The target is an orphan protein from Pseudoalteromonas tunicata.

Target sequence: MSQAEQKLSEITQDKSCDASYQCRVLAIGEKACGGASEYLIFSSKNTSTEHAEHLASEITSFEQIYNKQNQALATCQHLLPPQTLCINSSCQEYKLIKP

Starting minibinder sequence: GKIIELIVPLNEKEIVAYRVEFTIDGIEVNIYFIVKNKKLKIIIESKDPEGRVKQKQYEVEPKDGNVTLDVSKLGSIKVRVIKLDENTVKFIIN

In silico complex, binder last:
Amino acid sequence: MSQAEQKLSEITQDKSCDASYQCRVLAIGEKACGGASEYLIFSSKNTSTEHAEHLASEITSFEQIYNKQNQALATCQHLLPPQTLCINSSCQEYKLIKP
Amino acid sequence: GKIIELIVPLNEKEIVAYRVEFTIDGIEVNIYFIVKNKKLKIIIESKDPEGRVKQKQYEVEPKDGNVTLDVSKLGSIKVRVIKLDENTVKFIIN
């Protein structure tokens, strides 16, 4: 686990929010076939969006270099970004059911 | 006006949302019916033409009744709640 991953986890741990515009989705890393390795929900209330995005870009850059150097092959199952709302003052993931 | 009906199971272990959307006088309105562990919440968001978003949240009992949702300066939306059985409610939006 890189220092960037540990720091990103630390600064995004506080999910508290006042409204849903503060609840953000961050794409992290890059699979060998392209696309994010994971998604992280964070709140911009007490976490700098710029800081979180910078750390995520460092992780993504590392994985891009790793994939090129190792010519990694992977079955491409694309992760979908989670959906998030501020529910009970915390950024929470929800599953949308279309009526 | 159009009548919208939603049948919502109450026994969801994960957070599940049903979304209904309207546009009123250029204002985009999204209503989310949130269910987890037999608890109901309604979240209403409005987005004005300038992109500013406002939201309000309402705790809802899973029993027959009505909930009035404030849509800022636009007035209100009434939601009728009908308990179909112990694990299911129906929402009617006019």

Every structure and every effect on binding described here comes from computation, not from an experiment.

## Positions 32, 55 and 75

The first variant puts phenylalanine in place of the binder's Tyr32, phenylalanine in place of Gln55 and valine in place of Gly75. Tyr32 rests on the target's Leu85, Gln55 touches its Ala19 and hydrogen-bonds to its Ser20, and Gly75 makes no lasting contact. Is this variant a poorer binder than the starting design?

No, it is predicted to bind better, and it becomes the parent, the design that new mutations build on. Phe32 keeps the Leu85 contact, Phe55 packs against the target's Ala19 and Cys86, and Val75 stays clear. The binder's Gln57 also moves its hydrogen bond from the target's Cys86 backbone to Asn88. Extra nonpolar packing may help, but no single mutation can take the credit.

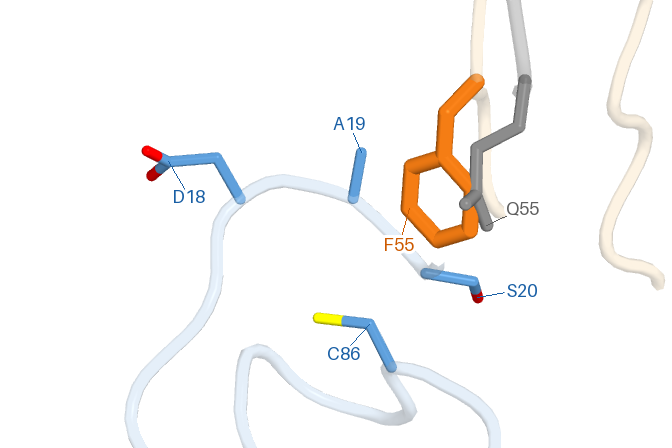
Phenylalanine (orange) in place of Gln55 (gray), with the target's Asp18, Ala19, Ser20 and Cys86 in blue. Dashes in these pictures mark polar contacts in a single prediction; a bond that most other predictions lack is treated as absent in the text.

## Valine at 55

Can valine in place of Phe55, which lies against the target's Ala19 and Cys86, be regarded as beneficial?

No, it is predicted to be highly detrimental, and no reliable bound structure emerges. Valine is probably too short to span both residues.

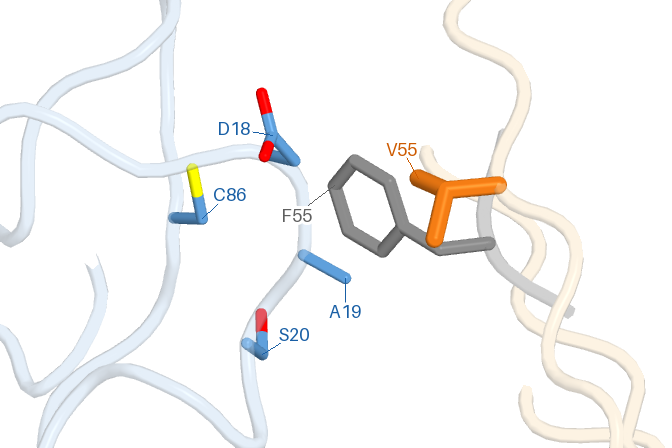
Valine in place of Phe55, near the target's Asp18, Ala19, Ser20 and Cys86.

## Valine at 93

The binder's Ile93 has no persistent contact with the target. What consequence does valine in its place have?

Predicted binding is essentially unchanged. Valine makes no contact either, and the parent keeps Ile93.

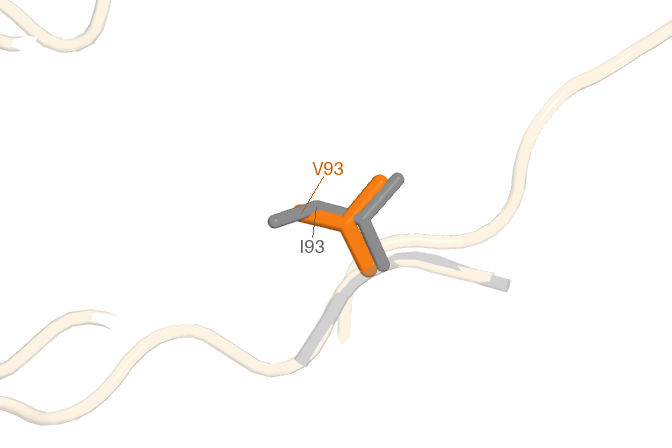
Valine in place of Ile93, with no target residue nearby.

## Methionine at 17

Ala17, on the binder's second strand, touches the target's Tyr94 and forms backbone hydrogen bonds with its Lys95 and Ile97. Does methionine in its place make a poorer binder?

Yes, a far poorer one by prediction, with no dependable docking. Backbone pairing holds the chains close, likely leaving little room for a long side chain.

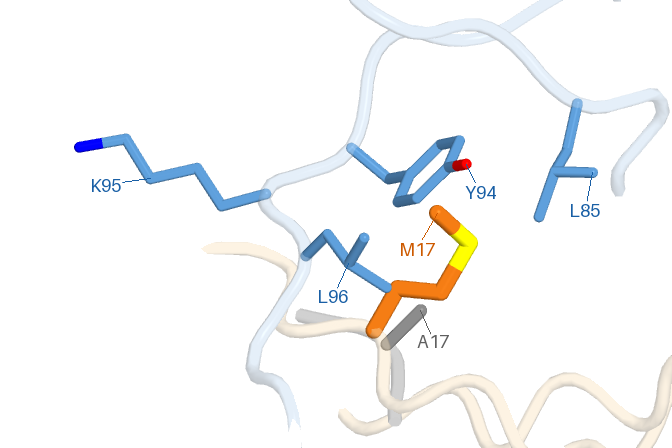
Methionine in place of Ala17, overlaid on the parent's pose beside the target's Leu85, Tyr94, Lys95 and Leu96.

## Lysine at 14

Is lysine in place of Glu14, a loop residue touching the target's Lys95, beneficial?

No, it is computed to be inconsequential, so Glu14 stays. The contact disappears, suggesting that this pairing of opposite charges contributes little.

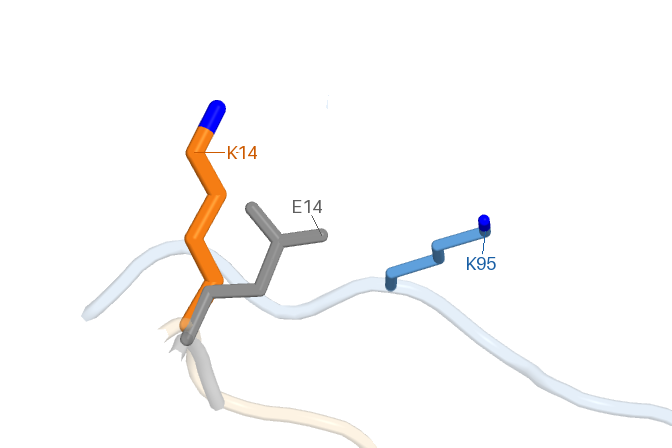
Lysine in place of Glu14, near the target's Lys95.

## Isoleucine at 17

What follows from isoleucine in place of Ala17, where the binder pairs with the target's backbone beside Tyr94?

Predicted binding becomes much weaker, and the complex cannot be modelled with confidence. Isoleucine generally suits strands, so its bulk is the likelier problem.

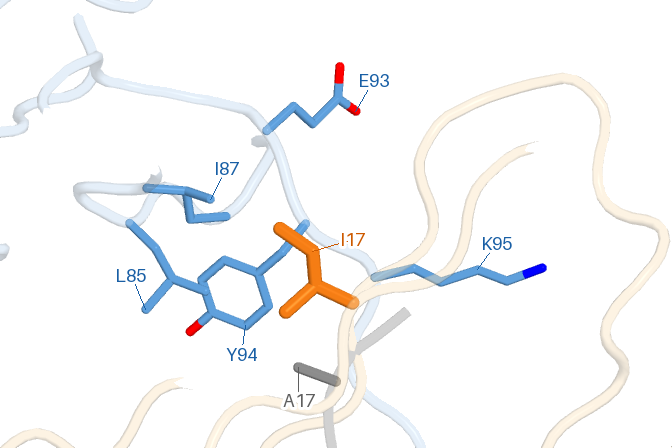
Isoleucine in place of Ala17, with the target's Leu85, Ile87, Glu93, Tyr94 and Lys95.

## Isoleucine at 32

Phe32, on the third strand, leans on the target's Leu85. Is the variant with isoleucine in its place a poorer binder?

Yes, it is predicted to be much poorer, with no convincing bound arrangement. Both residues are hydrophobic, so the ring's reach or flat shape may be what counts.

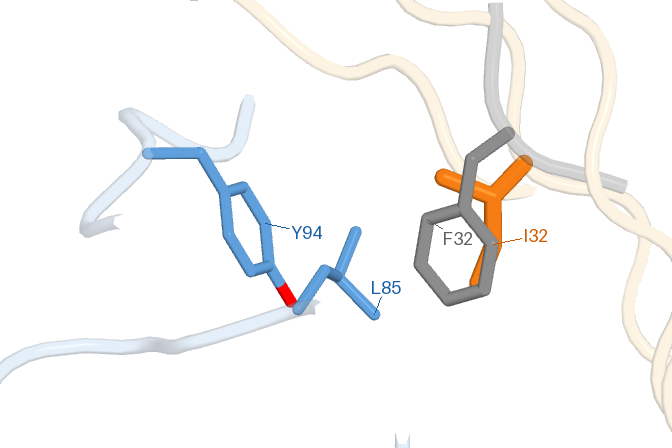
Isoleucine in place of Phe32, beside the target's Leu85 and Tyr94.

## Leucine at 59

Can leucine in place of Glu59, which only grazes the target's Asn88, be considered beneficial?

No, it is computed to be very detrimental, leaving the binder's placement uncertain. The original contact is too faint to explain such a loss.

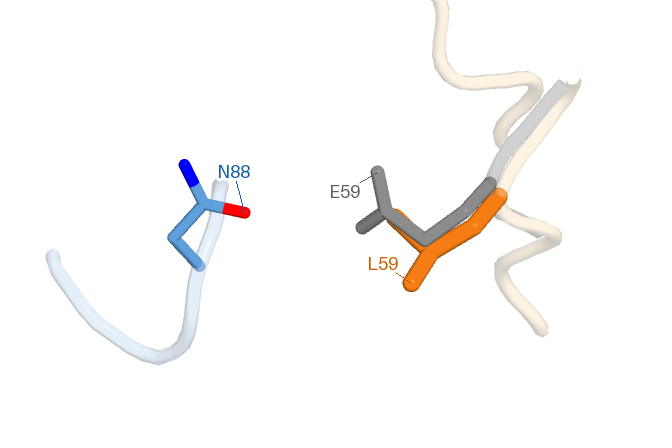
Leucine in place of Glu59, near the target's Asn88.

## Valine at 43

Ile43, on the fourth strand, packs against the target's Ile87. What does valine in its place do to binding?

Binding is predicted to weaken. Val43 loses Ile87 and merely brushes the target's Cys86, while the binder's Arg19 comes near the like-charged Lys98 of the target. One carbon fewer may be enough to loosen the hydrophobic packing.

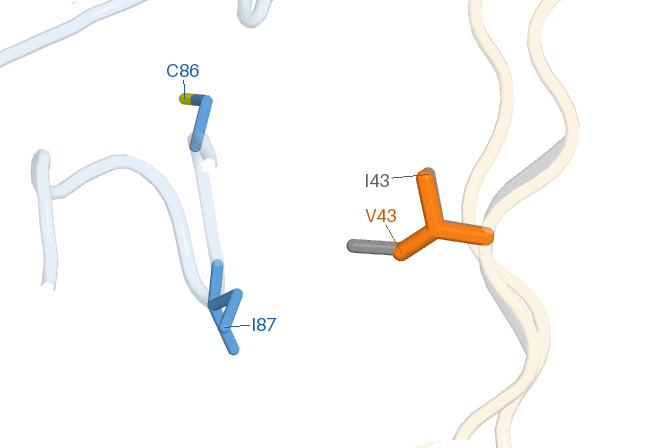
Valine in place of Ile43, with the target's Cys86 and Ile87.

## Methionine at 45

Does methionine in place of Glu45, which hydrogen-bonds to the target's Ser20, give a poorer binder?

Yes, far poorer in the prediction, which yields no trustworthy complex. Methionine has similar length but no carboxylate, so that charged, polar tip may matter.

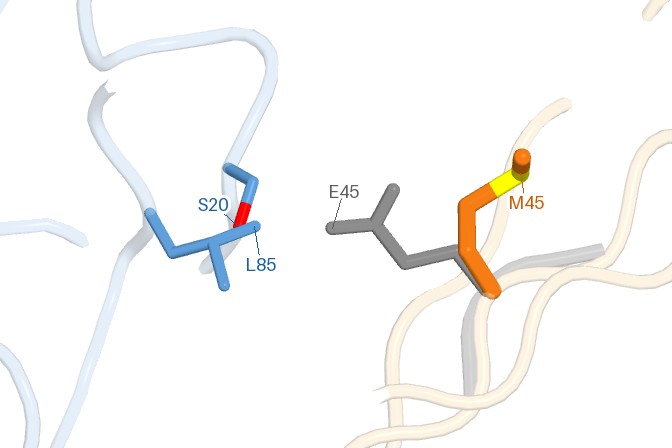
Methionine in place of Glu45, overlaid on the parent's pose near the target's Ser20 and Leu85.

## Glycine at 54

Lys54, on the fifth strand, makes no regular contact with the target. Is glycine in its place beneficial?

Yes, it is predicted to be beneficial, and this variant becomes the parent. Gly54 makes no contact either, and the binder's Lys41 stops touching the target's Asn88. The contacts do not account for the gain.

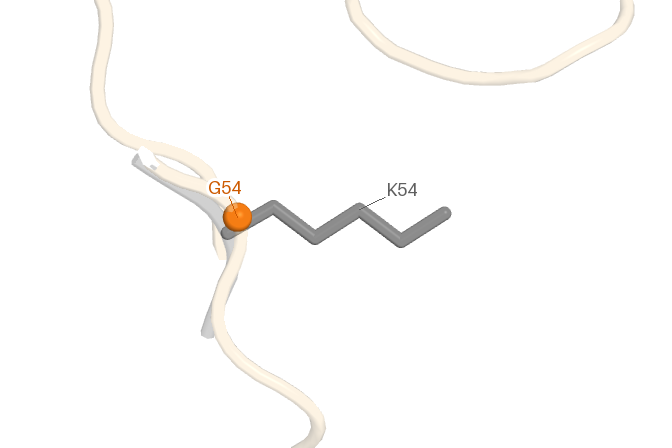
Glycine in place of Lys54, with no target residue nearby.

## Positions 16, 20 and 55

This variant has methionine in place of Val16, alanine in place of Val20 and alanine in place of Phe55. Val16 touches the target's Ile97, Val20 makes no stable contact, and Phe55 covers the target's Ala19 and Cys86. What is the consequence?

Modelled binding becomes much weaker. Met16 adds the target's Lys95 and Ala20 remains out of contact, while Ala55 only skims the target's Asp18 and Ala19. A few new contacts elsewhere fail to compensate. Given the earlier valine result at 55, losing the ring is the main suspect, though it is not isolated here.

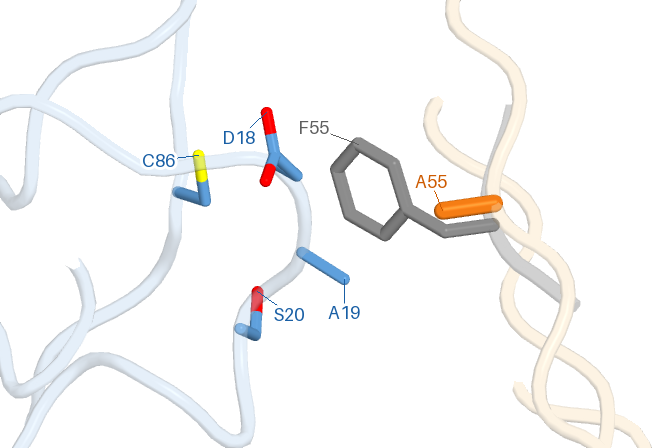
Alanine in place of Phe55, near the target's Asp18, Ala19, Ser20 and Cys86.

## Leucine at 15

The loop residue Ile15 nestles against the target's Ile87, Gln92 and Tyr94, and pairs with its Lys95 backbone. Does leucine in its place make a poorer binder?

Yes, a poorer one is predicted. Leucine keeps all those contacts, so any explanation is tentative, but its different branching may fit less snugly.

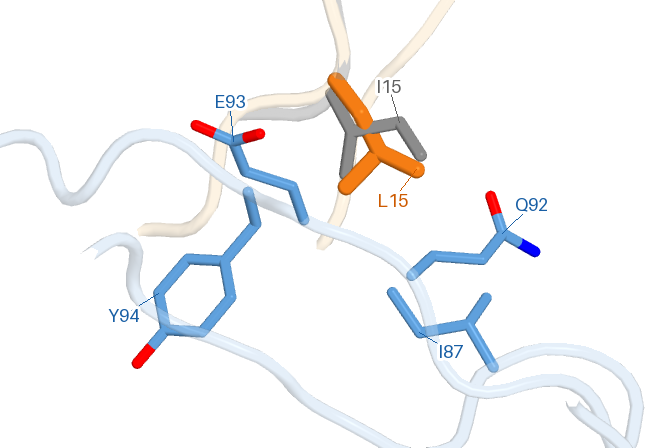
Leucine in place of Ile15, with the target's Ile87, Gln92, Glu93 and Tyr94.

## Positions 6, 32 and 34

Leu6, Phe32 and Ile34 touch the target's Pro99, Leu85 and Ile87, respectively. Can tyrosine in place of both Leu6 and Phe32, with lysine in place of Ile34, be regarded as beneficial?

No, the combination is predicted to be severely detrimental, with no credible bound structure. The starting design accommodates Tyr32, and a charge against Ile87 seems a likelier cause, but the effects cannot be separated.

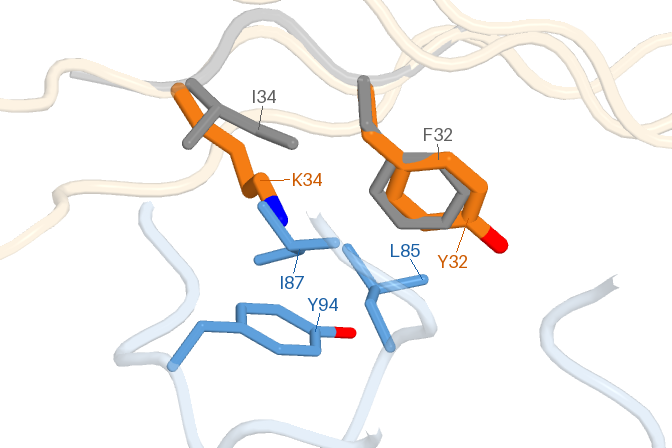
Tyrosine in place of Phe32 and lysine in place of Ile34, overlaid on the parent's pose by the target's Leu85, Ile87 and Tyr94.

## Glutamine at 45

What consequence does glutamine in place of Glu45, the hydrogen-bond partner of the target's Ser20, have?

Predicted binding becomes far weaker, although Gln45 still bonds to Ser20. The contacts leave this unexplained, but glutamine and methionine both lack the negative charge, which may be important.

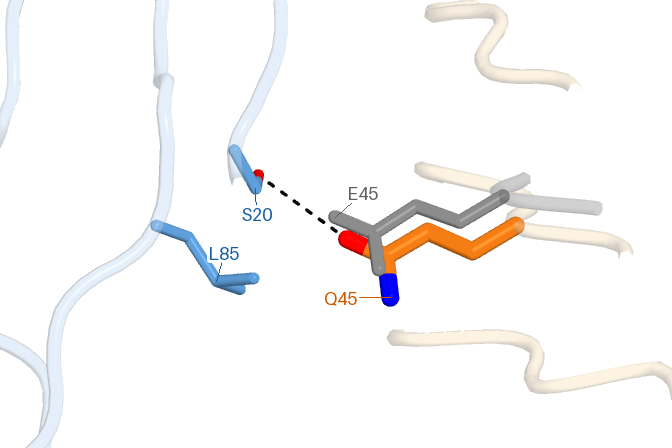
Glutamine in place of Glu45, beside the target's Ser20 and Leu85.

## Positions 15, 43 and 45

Here glutamate takes the place of Ile15, leucine of Ile43 and aspartate of Glu45. Both isoleucines touch the target's Ile87, and Glu45 bonds to its Ser20. Is this a poorer binder?

Yes, it is predicted to be far poorer, and no docking is convincing. All three positions are sensitive individually, so any could be responsible. A charge among Ile15's largely nonpolar neighbours is plausibly costly.

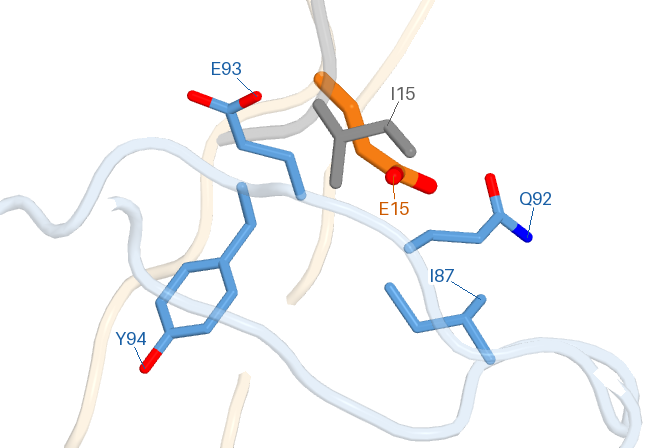
Glutamate in place of Ile15, overlaid on the parent's pose by the target's Ile87, Gln92, Glu93 and Tyr94.

## Tyrosine at 17

Is tyrosine in place of Ala17, next to the target's Tyr94, beneficial?

No, it is computed to be strongly detrimental, giving no reliable complex. With methionine and isoleucine, it suggests a space too tight for large side chains.

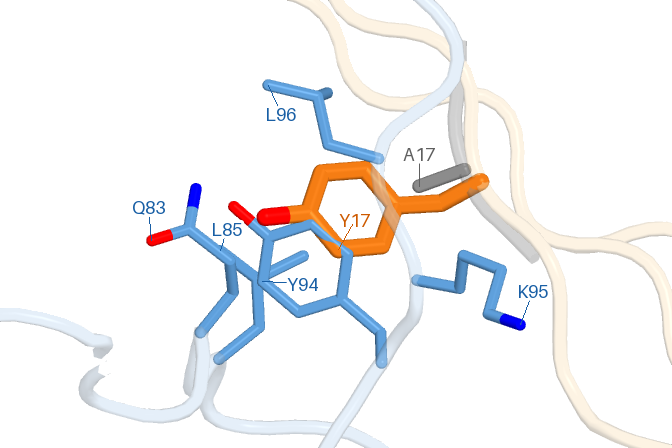
Tyrosine in place of Ala17, overlaid on the parent's pose among the target's Gln83, Leu85, Tyr94, Lys95 and Leu96.

## Tyrosine at 53

Val53, on the fifth strand, just reaches the target's Tyr21. What does tyrosine in its place do to binding?

Binding is predicted to strengthen, making this variant the parent. Tyr53 packs against the target's Ala19 and Tyr21, its ring apparently filling space that valine leaves open.

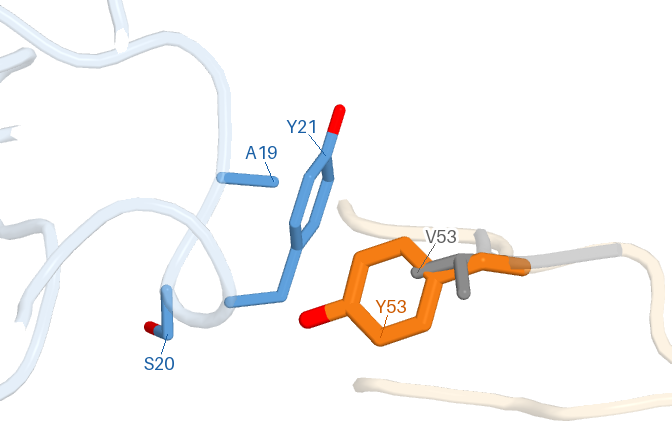
Tyrosine in place of Val53, with the target's Ala19, Ser20 and Tyr21.

## Methionine at 22

Does methionine in place of Phe22, which has no sustained contact with the target, make a poorer binder?

No, the prediction is for an equivalent binder. Methionine also stays out of contact, and Phe22 is retained.

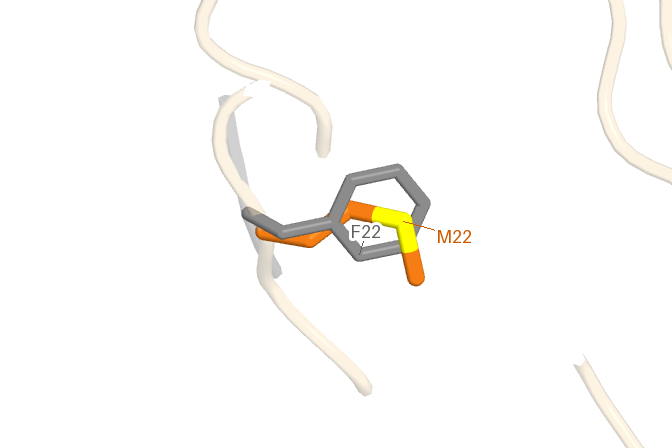
Methionine in place of Phe22, with no target residue nearby.

## What this target wants

The best design carries Phe32, Tyr53, Gly54, Phe55 and Val75. It is predicted to bind far better than the start, with a confidently modelled interface.

Final sequence: GKIIELIVPLNEKEIVAYRVEFTIDGIEVNIFFIVKNKKLKIIIESKDPEGRYGFKQYEVEPKDGNVTLDVSKLVSIKVRVIKLDENTVKFIIN

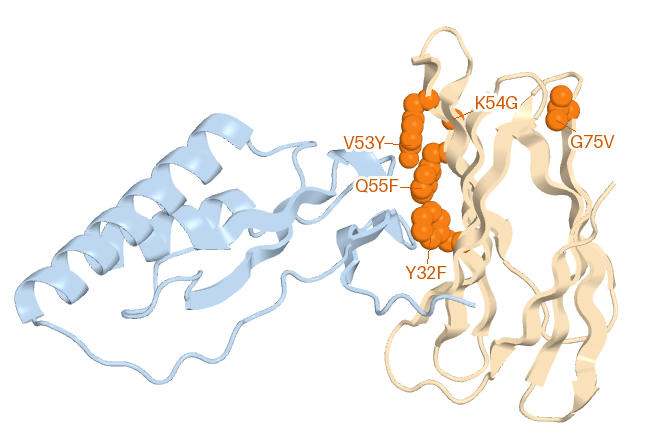
The final complex, with the target pale blue, the binder pale orange and side chains that differ from the start as orange spheres.

The predictions favor a binder whose residues 15 and 17 pair with the target's backbone at Lys95 and Ile97, with a small alanine at 17. They favor hydrophobic cover for the target's Ile87, supplied by isoleucines at 15, 34 and 43, and an aromatic ring at 32 against its Leu85. Rings at 53 and 55 suit the patch around the target's Ala19, Tyr21 and Cys86, and glutamate at 45 suits its Ser20. Glycine at 54 and glutamate at 59 are also preferred, for reasons the contacts do not reveal.

The changes to avoid, by these predictions, are bulk at 17, smaller aliphatic residues at 32, 43 or 55, loss of the charge at 45, and probably new charges against the target's Ile87. Even a swap as mild as leucine for Ile15 carries a predicted cost.